Engineer: This site on a secreted protein/lipoprotein from Streptomyces mixes aromatic and aliphatic side chains with acids and bases, across helices, strands and loops. How does a nanobody cover the greasy parts while satisfying the polar ones?

The target sequence is: MTACGSSDNNHAGKASPSATASSSAASTASASADPDAAAKQDVITAYKHYWDEEVKAYSKASLDGTDLKKYAQGSALGLVQSDLLNMRTAGQVIEGKPRIDPKVTSLDLQKKVPSAQITDCVDVSSWKVLDAKTKSEVALPKTRRTKYVSIVTAEKWGKQWVMLEDKPENRAC

The starting nanobody is: QVQLVESGGALVQPGGSLRLSCAASGFTFSSYDGRWYRQAPGKEREWVAGMMRRFGYASYEDSVKGRFTISRDDARNTVYLQMNSLKPEDTAVYYCNVYDGREYWGQGTQVTVSS

The two are predicted to dock like this:
Amino acid sequence: MTACGSSDNNHAGKASPSATASSSAASTASASADPDAAAKQDVITAYKHYWDEEVKAYSKASLDGTDLKKYAQGSALGLVQSDLLNMRTAGQVIEGKPRIDPKVTSLDLQKKVPSAQITDCVDVSSWKVLDAKTKSEVALPKTRRTKYVSIVTAEKWGKQWVMLEDKPENRAC
Amino acid sequence: QVQLVESGGALVQPGGSLRLSCAASGFTFSSYDGRWYRQAPGKEREWVAGMMRRFGYASYEDSVKGRFTISRDDARNTVYLQMNSLKPEDTAVYYCNVYDGREYWGQGTQVTVSS
């Protein structure tokens, strides 16, 4: 009763499928289609957050409770701070958000501090200016320019793209 | 290092017009909005107008709406206040102001509207 044949129960020939390699290949293929695509997307994402935080600030005429300083420094932050001071002095807040159409028009990842330029067509026609106390809508001039080109300069500080300059041009889009 | 210099203040008759200028150095109005204040004798300084260029308009104190217009010339780095239909109550020193984490003021320009 010693007919225990050695059962070759070797599972070593069941190597994992190449599913892990497929996942890596898919990620690599996406990155190699435009070597700058990931960086451009990161810039645009930070730029959208920059606007999201401004919308919050304008709705209460204050930076309090916003993350704007994470996405804006330099004169980009200064422009918003000046707007908020004007709004507080006038007793006004702004409701709504702009439509934006940003494009990365320059990207330099080779610099010691990576830099980007964004060109945007900003549309603020949907914004409402309200009296801060009464919440009544303030009448605005019918001839106001509500759609304009902005040129924005950004740098990557650590892992975070930061808007440094926001220059509205005296031209429509 | 920021400097603001107002000019254009004068003696005018009621119903007259003036254009005030605020020339800047050490920063640019393309990056910051300019503001106008005025101070009548014995009174506190009061806000008159502020540029709201990202919103496509300017804001004005109620008593000057329709008579005063703020504007800018980026090539000259200058902000203007066009004052029309002037009244004796508009008599004041007019100041230019910029905010950049702190307030910057010019030395002012005198406007006198004589009856």

Analyst: It starts with CDR2 against the target's strands and loops, and CDR1 and CDR3 along a helix. Numbering is sequential along each chain, with no antibody scheme. The structures and binding effects, however believable, are computed rather than measured. Each mutant is compared with the template, the best design so far.

Engineer: Take Gly56→Glu in the binder's CDR2. The glycine only grazes target Arg144 and Arg145.

Analyst: That is predicted to strengthen binding, and Glu56 enters the template. It packs against Arg145, forms a salt bridge with it and hydrogen-bonds to its backbone. Having a side chain long enough to reach that arginine probably helps.

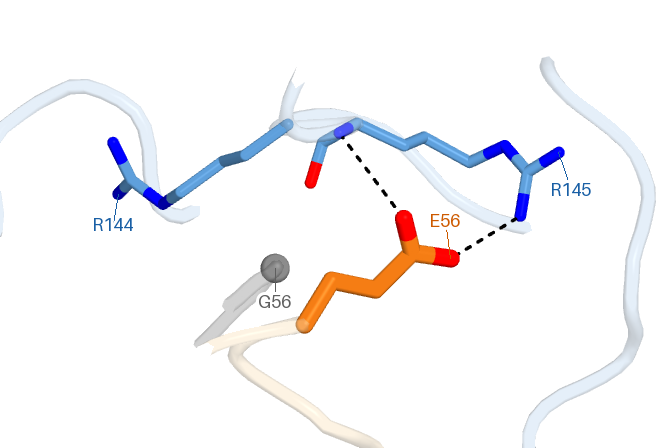
Gly56→Glu beside target Arg144 and Arg145, with the old residue gray, the new one orange and target residues blue. The close-ups each come from a single predicted structure, whose polar contacts are dashed; the discussion ignores those that don't recur across predictions.

Engineer: What about Tyr32→Gln with Arg54→Asn? Tyr32, in CDR1, rests on target Ser75, Gly78 and Leu79. Arg54, in CDR2, pairs with target Glu54 and Asp166 amid Tyr50, Trp51, Tyr58 and Tyr148.

Analyst: The pair is computed to be highly unfavorable. Gln32 hardly reaches the helix, and Asn54 makes just a hydrogen bond to Tyr148. Binder Arg53 picks up Glu54, apparently without compensating. Lost length and charge at 54 are a likely cause, though the edits aren't separated.

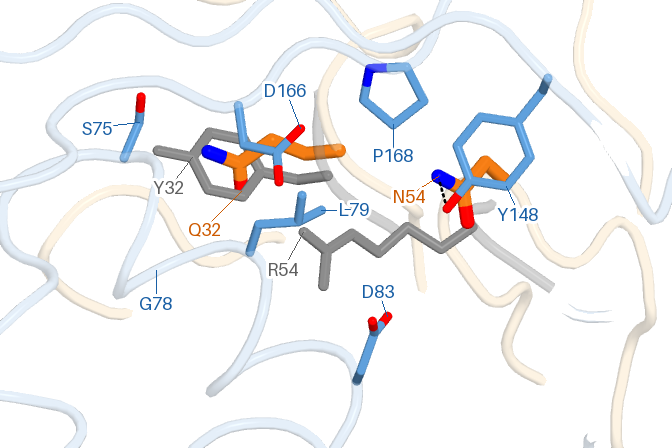
Arg54→Asn and Tyr32→Gln with target Ser75, Leu79, Tyr148 and Asp166.

Engineer: And Arg35→Tyr in CDR1? The arginine lies against target Leu85 and Asn86, hydrogen-bonding to the latter.

Analyst: Predicted binding weakens sharply. Tyr35 hydrogen-bonds to target Ser82 and still touches Asn86, but no longer bonds to it, and neither does the backbone of binder Met51. A rigid ring may fit this helix face poorly.

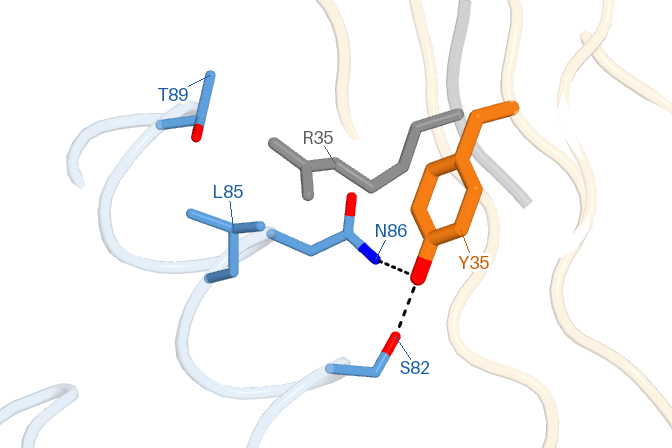
Arg35→Tyr near target Ser82, Leu85 and Asn86.

Engineer: Suppose it is Arg35→Lys, plus Tyr99→Leu in CDR3, where the tyrosine covers target Gln81 and Leu85.

Analyst: That is predicted to be deleterious. Lys35 hydrogen-bonds to target Ser82 and Asn86, and Leu99 sits on Ser82. Neither covers Leu85 now, which may matter, but either edit could be responsible.

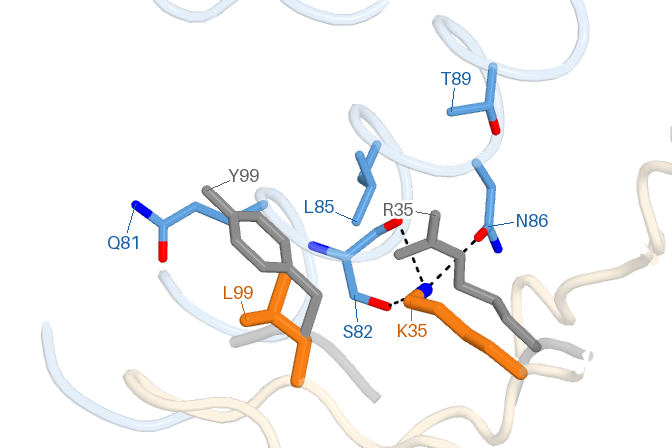
Arg35→Lys and Tyr99→Leu near target Gln81, Ser82, Leu85 and Asn86.

Engineer: How do Ser30→Thr, Ser59→His and Tyr99→Asn fare? Ser30 skims target Pro168, Ser59 skims Ala90 and Gln92, and Tyr99 has its Gln81 and Leu85 contacts.

Analyst: They are predicted to weaken binding. Thr30 stays peripheral, and His59 gains packing and a hydrogen bond to Gln92, but Asn99 scarcely meets the helix. Losing the aromatic surface at 99 could outweigh that gain.

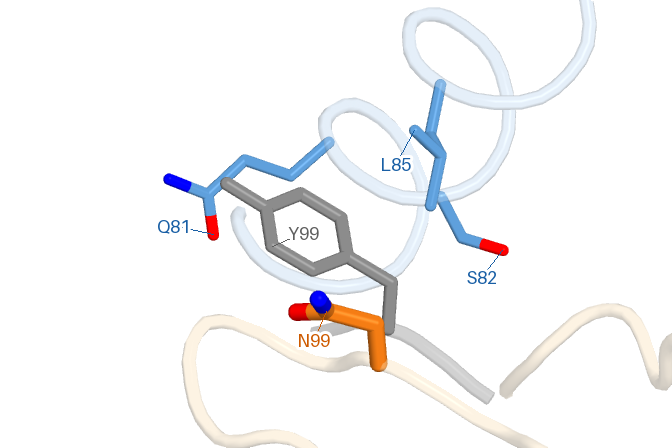
Tyr99→Asn near target Gln81, Ser82 and Leu85.

Engineer: Next is Met52→Ile in CDR2. The methionine nestles against target Asp83, Asn86 and Met87.

Analyst: The edit is predicted to be neutral, so the template keeps methionine. Ile52 retains Asp83 and Met87, suggesting that another hydrophobic side chain of similar size can serve.

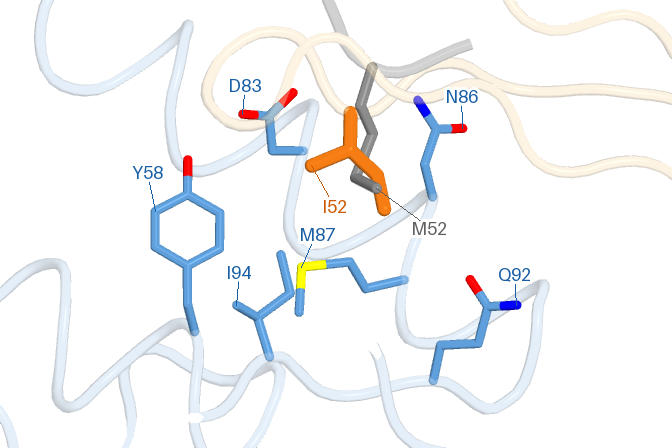
Met52→Ile beside target Asp83, Asn86 and Met87.

Engineer: Consider Arg54→Gln with Gly101→Ala. Arg54 has its acidic and aromatic partners, and the backbone of Gly101, in CDR3, hydrogen-bonds to target Gln81.

Analyst: These are predicted to be very harmful. Gln54 hydrogen-bonds to target Glu54 and Tyr58 but cannot form salt bridges, while Ala101 has no lasting contact. Neutral hydrogen bonds seem a poor substitute for the charge, though alanine may share the blame.

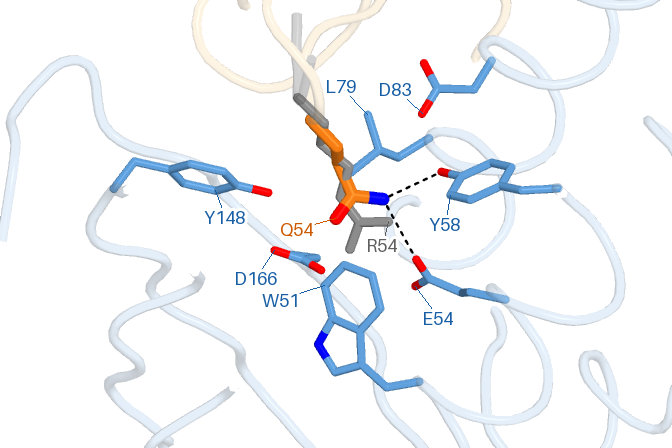
Arg54→Gln among target Trp51, Glu54, Tyr58 and Asp166.

Engineer: What does Asp100→Glu do? This CDR3 aspartate just brushes target Gly78 and Gln81.

Analyst: It is predicted to be harmless but no improvement, and is not kept. Glu100 finds no stable partner, so the position probably contributes little.

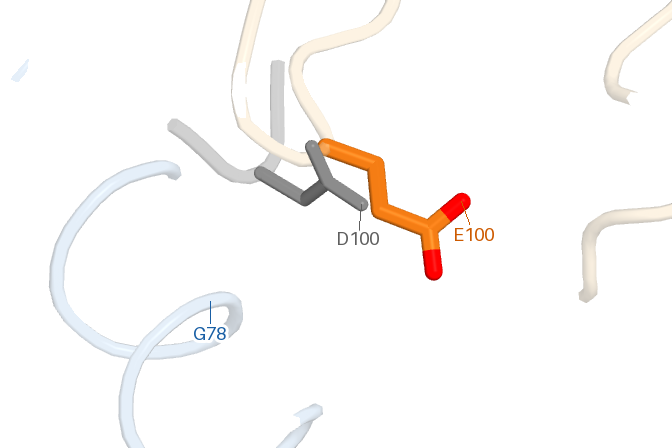
Asp100→Glu near target Gly78.

Engineer: Then Ser30→Phe with Glu56→Arg? Ser30 is at the fringe by target Pro168, and Glu56 is paired with target Arg145.

Analyst: Together they are predicted to be neutral, and the template stands. Phe30 makes no steady contact. Arg56 puts like charges close together, yet packs on Arg145 and Tyr148. Packing may compensate, so the salt bridge does not look essential.

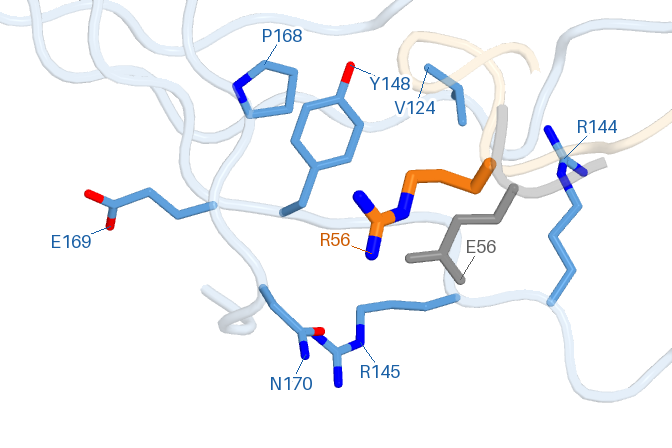
Glu56→Arg beside target Arg145 and Tyr148.

Engineer: Now Tyr32→Phe, Phe55→Asp and Ser59→Tyr. Tyr32 lies on the helix and Ser59 near target Gln92. Phe55, in CDR2, sits among target Ile94, Val124, Trp127, Val129 and Leu140.

Analyst: This mutant is computed to be unfavorable. Phe32 leaves the helix, while Tyr59 hydrogen-bonds to Gln92. Asp55 forms a salt bridge with target Arg144 but gives up the aliphatic contacts. A carboxylate plausibly suits that greasy patch badly, though it isn't tested alone.

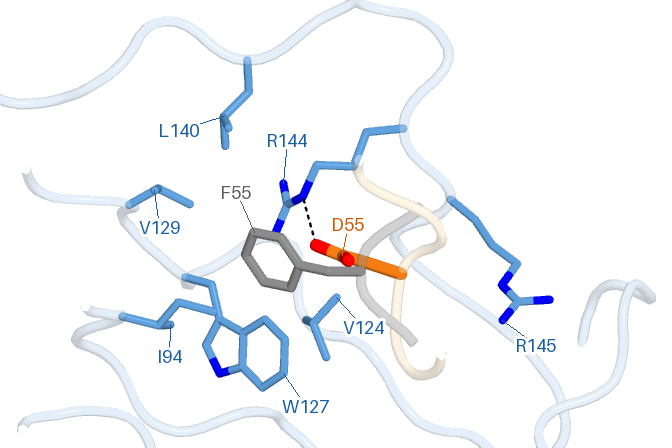
Phe55→Asp among target Ile94, Val124, Trp127 and Arg144.

Engineer: What of Tyr32→His, Tyr57→Leu and Tyr99→Trp? Tyr32 and Tyr99 both contact the helix. Tyr57, in CDR2, hydrogen-bonds to target Gln92 and packs on Val129, Val138 and Leu140.

Analyst: The combination is predicted to be beneficial, and all three join the template. His32 only grazes target Leu79. Leu57 lies against Val129, Leu140 and Arg144. Trp99 spreads over Gly78, Gln81 and Ser82, hydrogen-bonding to the Gly78 backbone. Binder Arg54 also gains a salt bridge to target Asp83. The larger ring may help, but no single edit can take the credit.

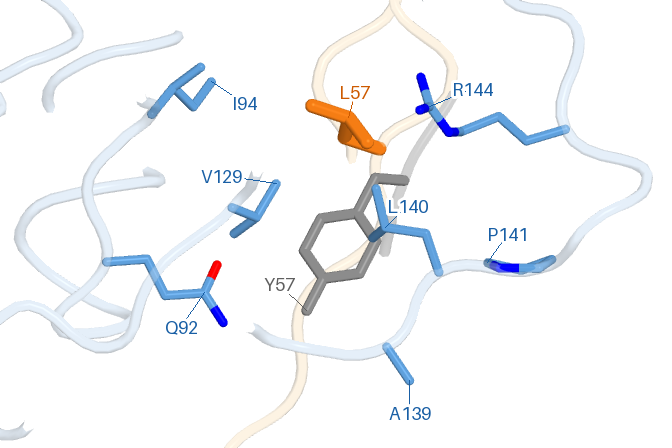
Tyr57→Leu near target Gln92, Val129, Leu140 and Arg144.

Engineer: From there, Arg54→His with Leu57→Tyr? Arg54 now engages target Glu54, Asp83 and Asp166, and Leu57 has the contacts just described.

Analyst: They are predicted to weaken binding greatly. Tyr57 recovers the Gln92 hydrogen bond. His54 bonds to target Tyr58 and Tyr148 but pairs with none of the acids. Tyrosine at 57 is present in earlier templates, so the shorter, mostly uncharged histidine is the likelier cause.

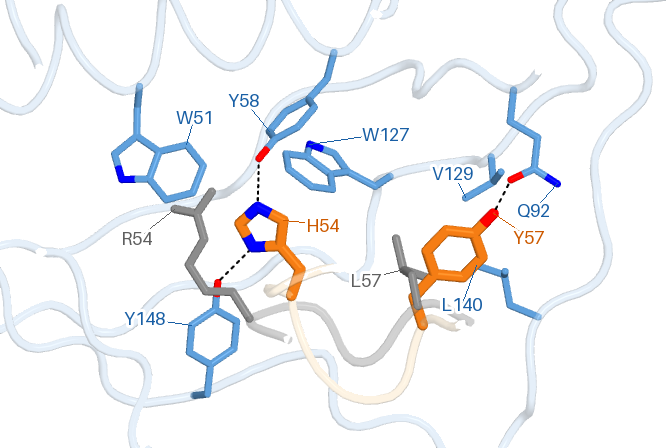
Arg54→His and Leu57→Tyr with target Tyr58, Gln92, Val129 and Tyr148.

Engineer: How about Ser30→Tyr, Phe55→Asp and Leu57→Arg? Ser30 remains marginal, and Leu57 rests on target Val129 and Leu140. Phe55 now contacts target Trp51, Tyr58, Val124, Trp127 and Tyr148.

Analyst: That set is predicted to be harmful. Tyr30 stays marginal, Asp55 makes only a backbone hydrogen bond with target Arg145, and Arg57 touches Val129 and Pro141. Replacing hydrophobic groups with charges probably leaves this surface poorly covered.

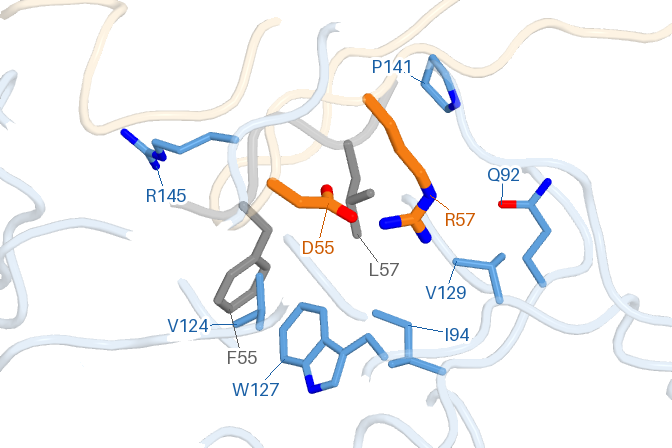
Phe55→Asp and Leu57→Arg near target Trp127, Val129, Pro141 and Arg145.

Engineer: Take Arg54→Asn, Phe55→Met and Ser59→Thr. Arg54 holds the target's acids, Phe55 its aromatics, and Ser59 hydrogen-bonds to its Gln92.

Analyst: The result is computed to be strongly unfavorable, and the nanobody shifts on the target. Asn54 touches only Tyr148, Met55 has no persistent contact, and Thr59 loses the hydrogen bond. The shift suggests that Arg54 and Phe55 together anchor the loop.

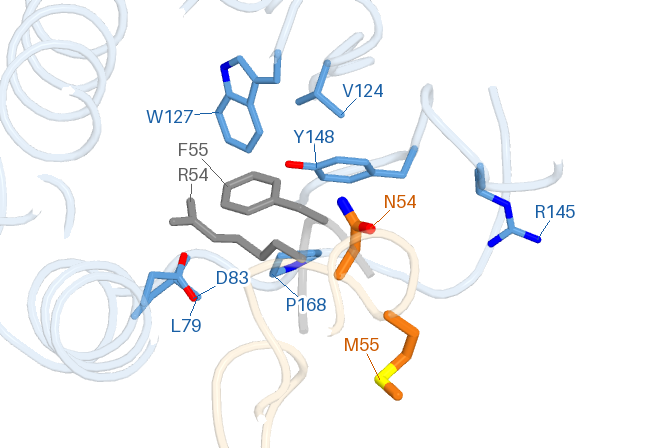
Arg54→Asn and Phe55→Met near target Asp83, Trp127 and Tyr148.

Engineer: And Asp33→Pro in CDR1? The aspartate hydrogen-bonds to target Ser82, Asn86 and the Asp83 backbone, while sitting close to Asp83's negative charge.

Analyst: Proline is predicted to be deleterious. It barely reaches Ser82, and binder Arg54 loses its Asp83 salt bridge. The hydrogen bonds appear to be worth more than relief from the repulsion, though proline may also distort the loop.

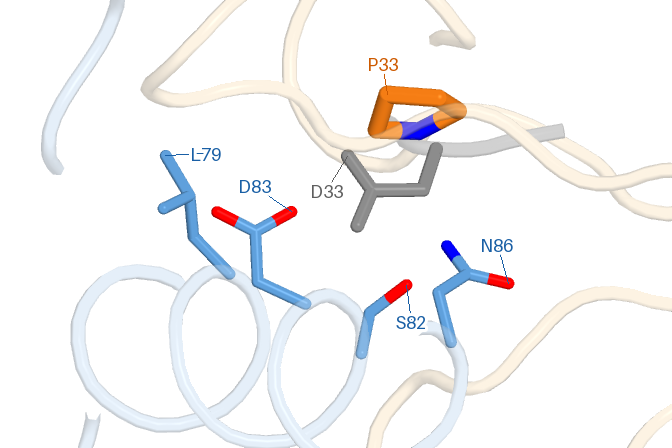
Asp33→Pro beside target Ser82, Asp83 and Asn86.

Engineer: What happens with Glu56→Gly, Leu57→Tyr and Trp99→Tyr? Those residues currently contact target Arg145, the Val129 patch and the helix around Gln81, respectively.

Analyst: Restoring these starting residues is predicted to weaken binding. Tyr57 regains Gln92, but Gly56 has no salt bridge and Tyr99 lacks the Gly78 hydrogen bond. His32 is still present, so it seemingly cannot sustain the earlier gains alone.

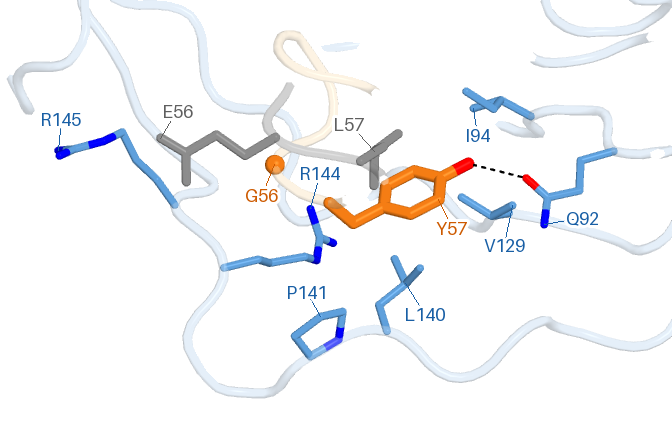
Leu57→Tyr and Glu56→Gly near target Gln92, Val129 and Arg145.

Engineer: Then Asp33→Thr, Glu56→Asp and Ser59→Val? The old residues bond to target Ser82 and Asn86, to Arg145, and to Gln92, in that order.

Analyst: This mutant is predicted to be severely deleterious. Thr33 and Asp56 make only glancing contacts, and Val59 rests on target Ala90. Losing polar links at all three sites probably adds up, and aspartate looks too short for Arg145.

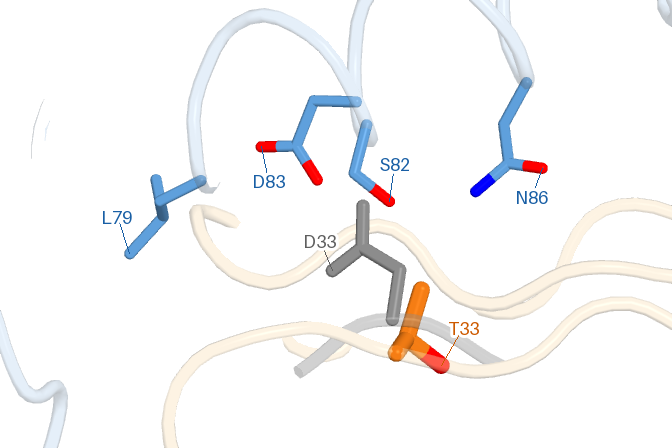
Asp33→Thr near target Ser82, Asp83 and Asn86.

Engineer: What about Ser31→Glu with Gly34→Ser, in CDR1? Ser31 skims target Leu79 and Lys167, and Gly34 has no regular partner.

Analyst: The pair is predicted to be helpful, and both are kept. Glu31 packs against Lys167, where opposite charges may attract, though no salt bridge appears. Ser34 just brushes Asn86, while binder Arg35 gains a hydrogen bond to the target's Ser82 backbone. Either edit could be settling the loop.

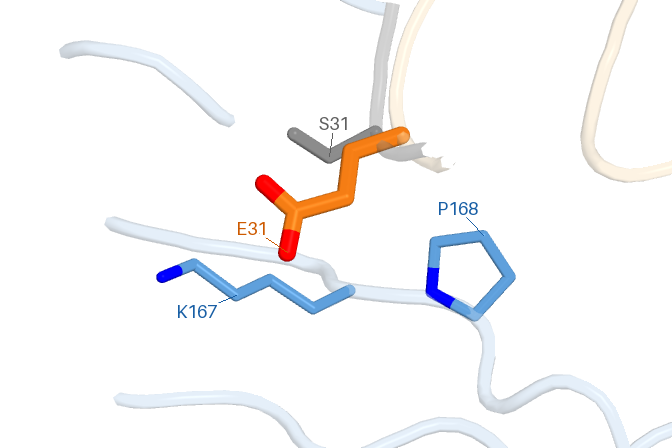
Ser31→Glu near target Lys167 and Pro168.

Engineer: Which design is best overall?

Analyst: That last mutant, carrying Ser31→Glu, Tyr32→His, Gly34→Ser, Gly56→Glu, Tyr57→Leu and Trp in place of Tyr99. It is predicted to bind far better than the start, with a confidently modelled interface.

Its sequence is: QVQLVESGGALVQPGGSLRLSCAASGFTFSEHDSRWYRQAPGKEREWVAGMMRRFELASYEDSVKGRFTISRDDARNTVYLQMNSLKPEDTAVYYCNVWDGREYWGQGTQVTVSS

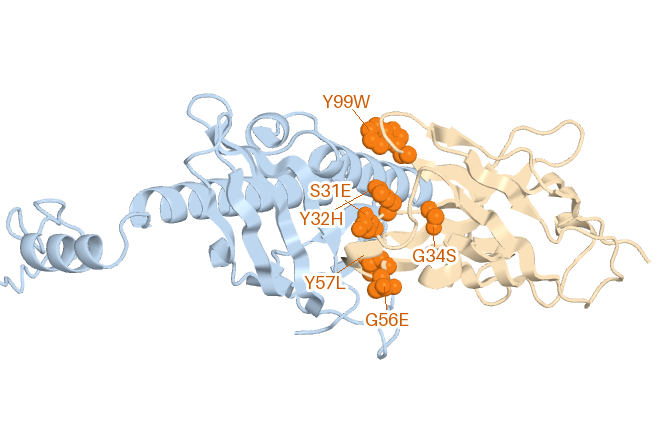
The final complex, with the target pale blue, the binder pale orange and side chains that differ from the start as orange spheres.

Engineer: So what does this target want from a binder?

Analyst: The predictions favor a long cation, Arg54, reaching target Glu54, Asp83 and Asp166, beside an aromatic Phe55 against target Trp51, Tyr58, Trp127 and Tyr148. They favor hydrophobic side chains at binder positions 52 and 57. Along the helix, they favor Asp33 and Arg35 for hydrogen bonds around target Ser82 and Asn86, and a large aromatic at 99. At the edges, they favor Glu31 with Ser34, and a long side chain at 56, although Glu56's contact with target Arg145 is not evident in the final model.

They argue against shorter, neutral residues at 54, aspartate at 55, tyrosine at 35, and losing the hydrogen bonds at 33. The evidence at 54 and 55 comes only from combined edits, and binder positions 30 and 100 appear to offer little.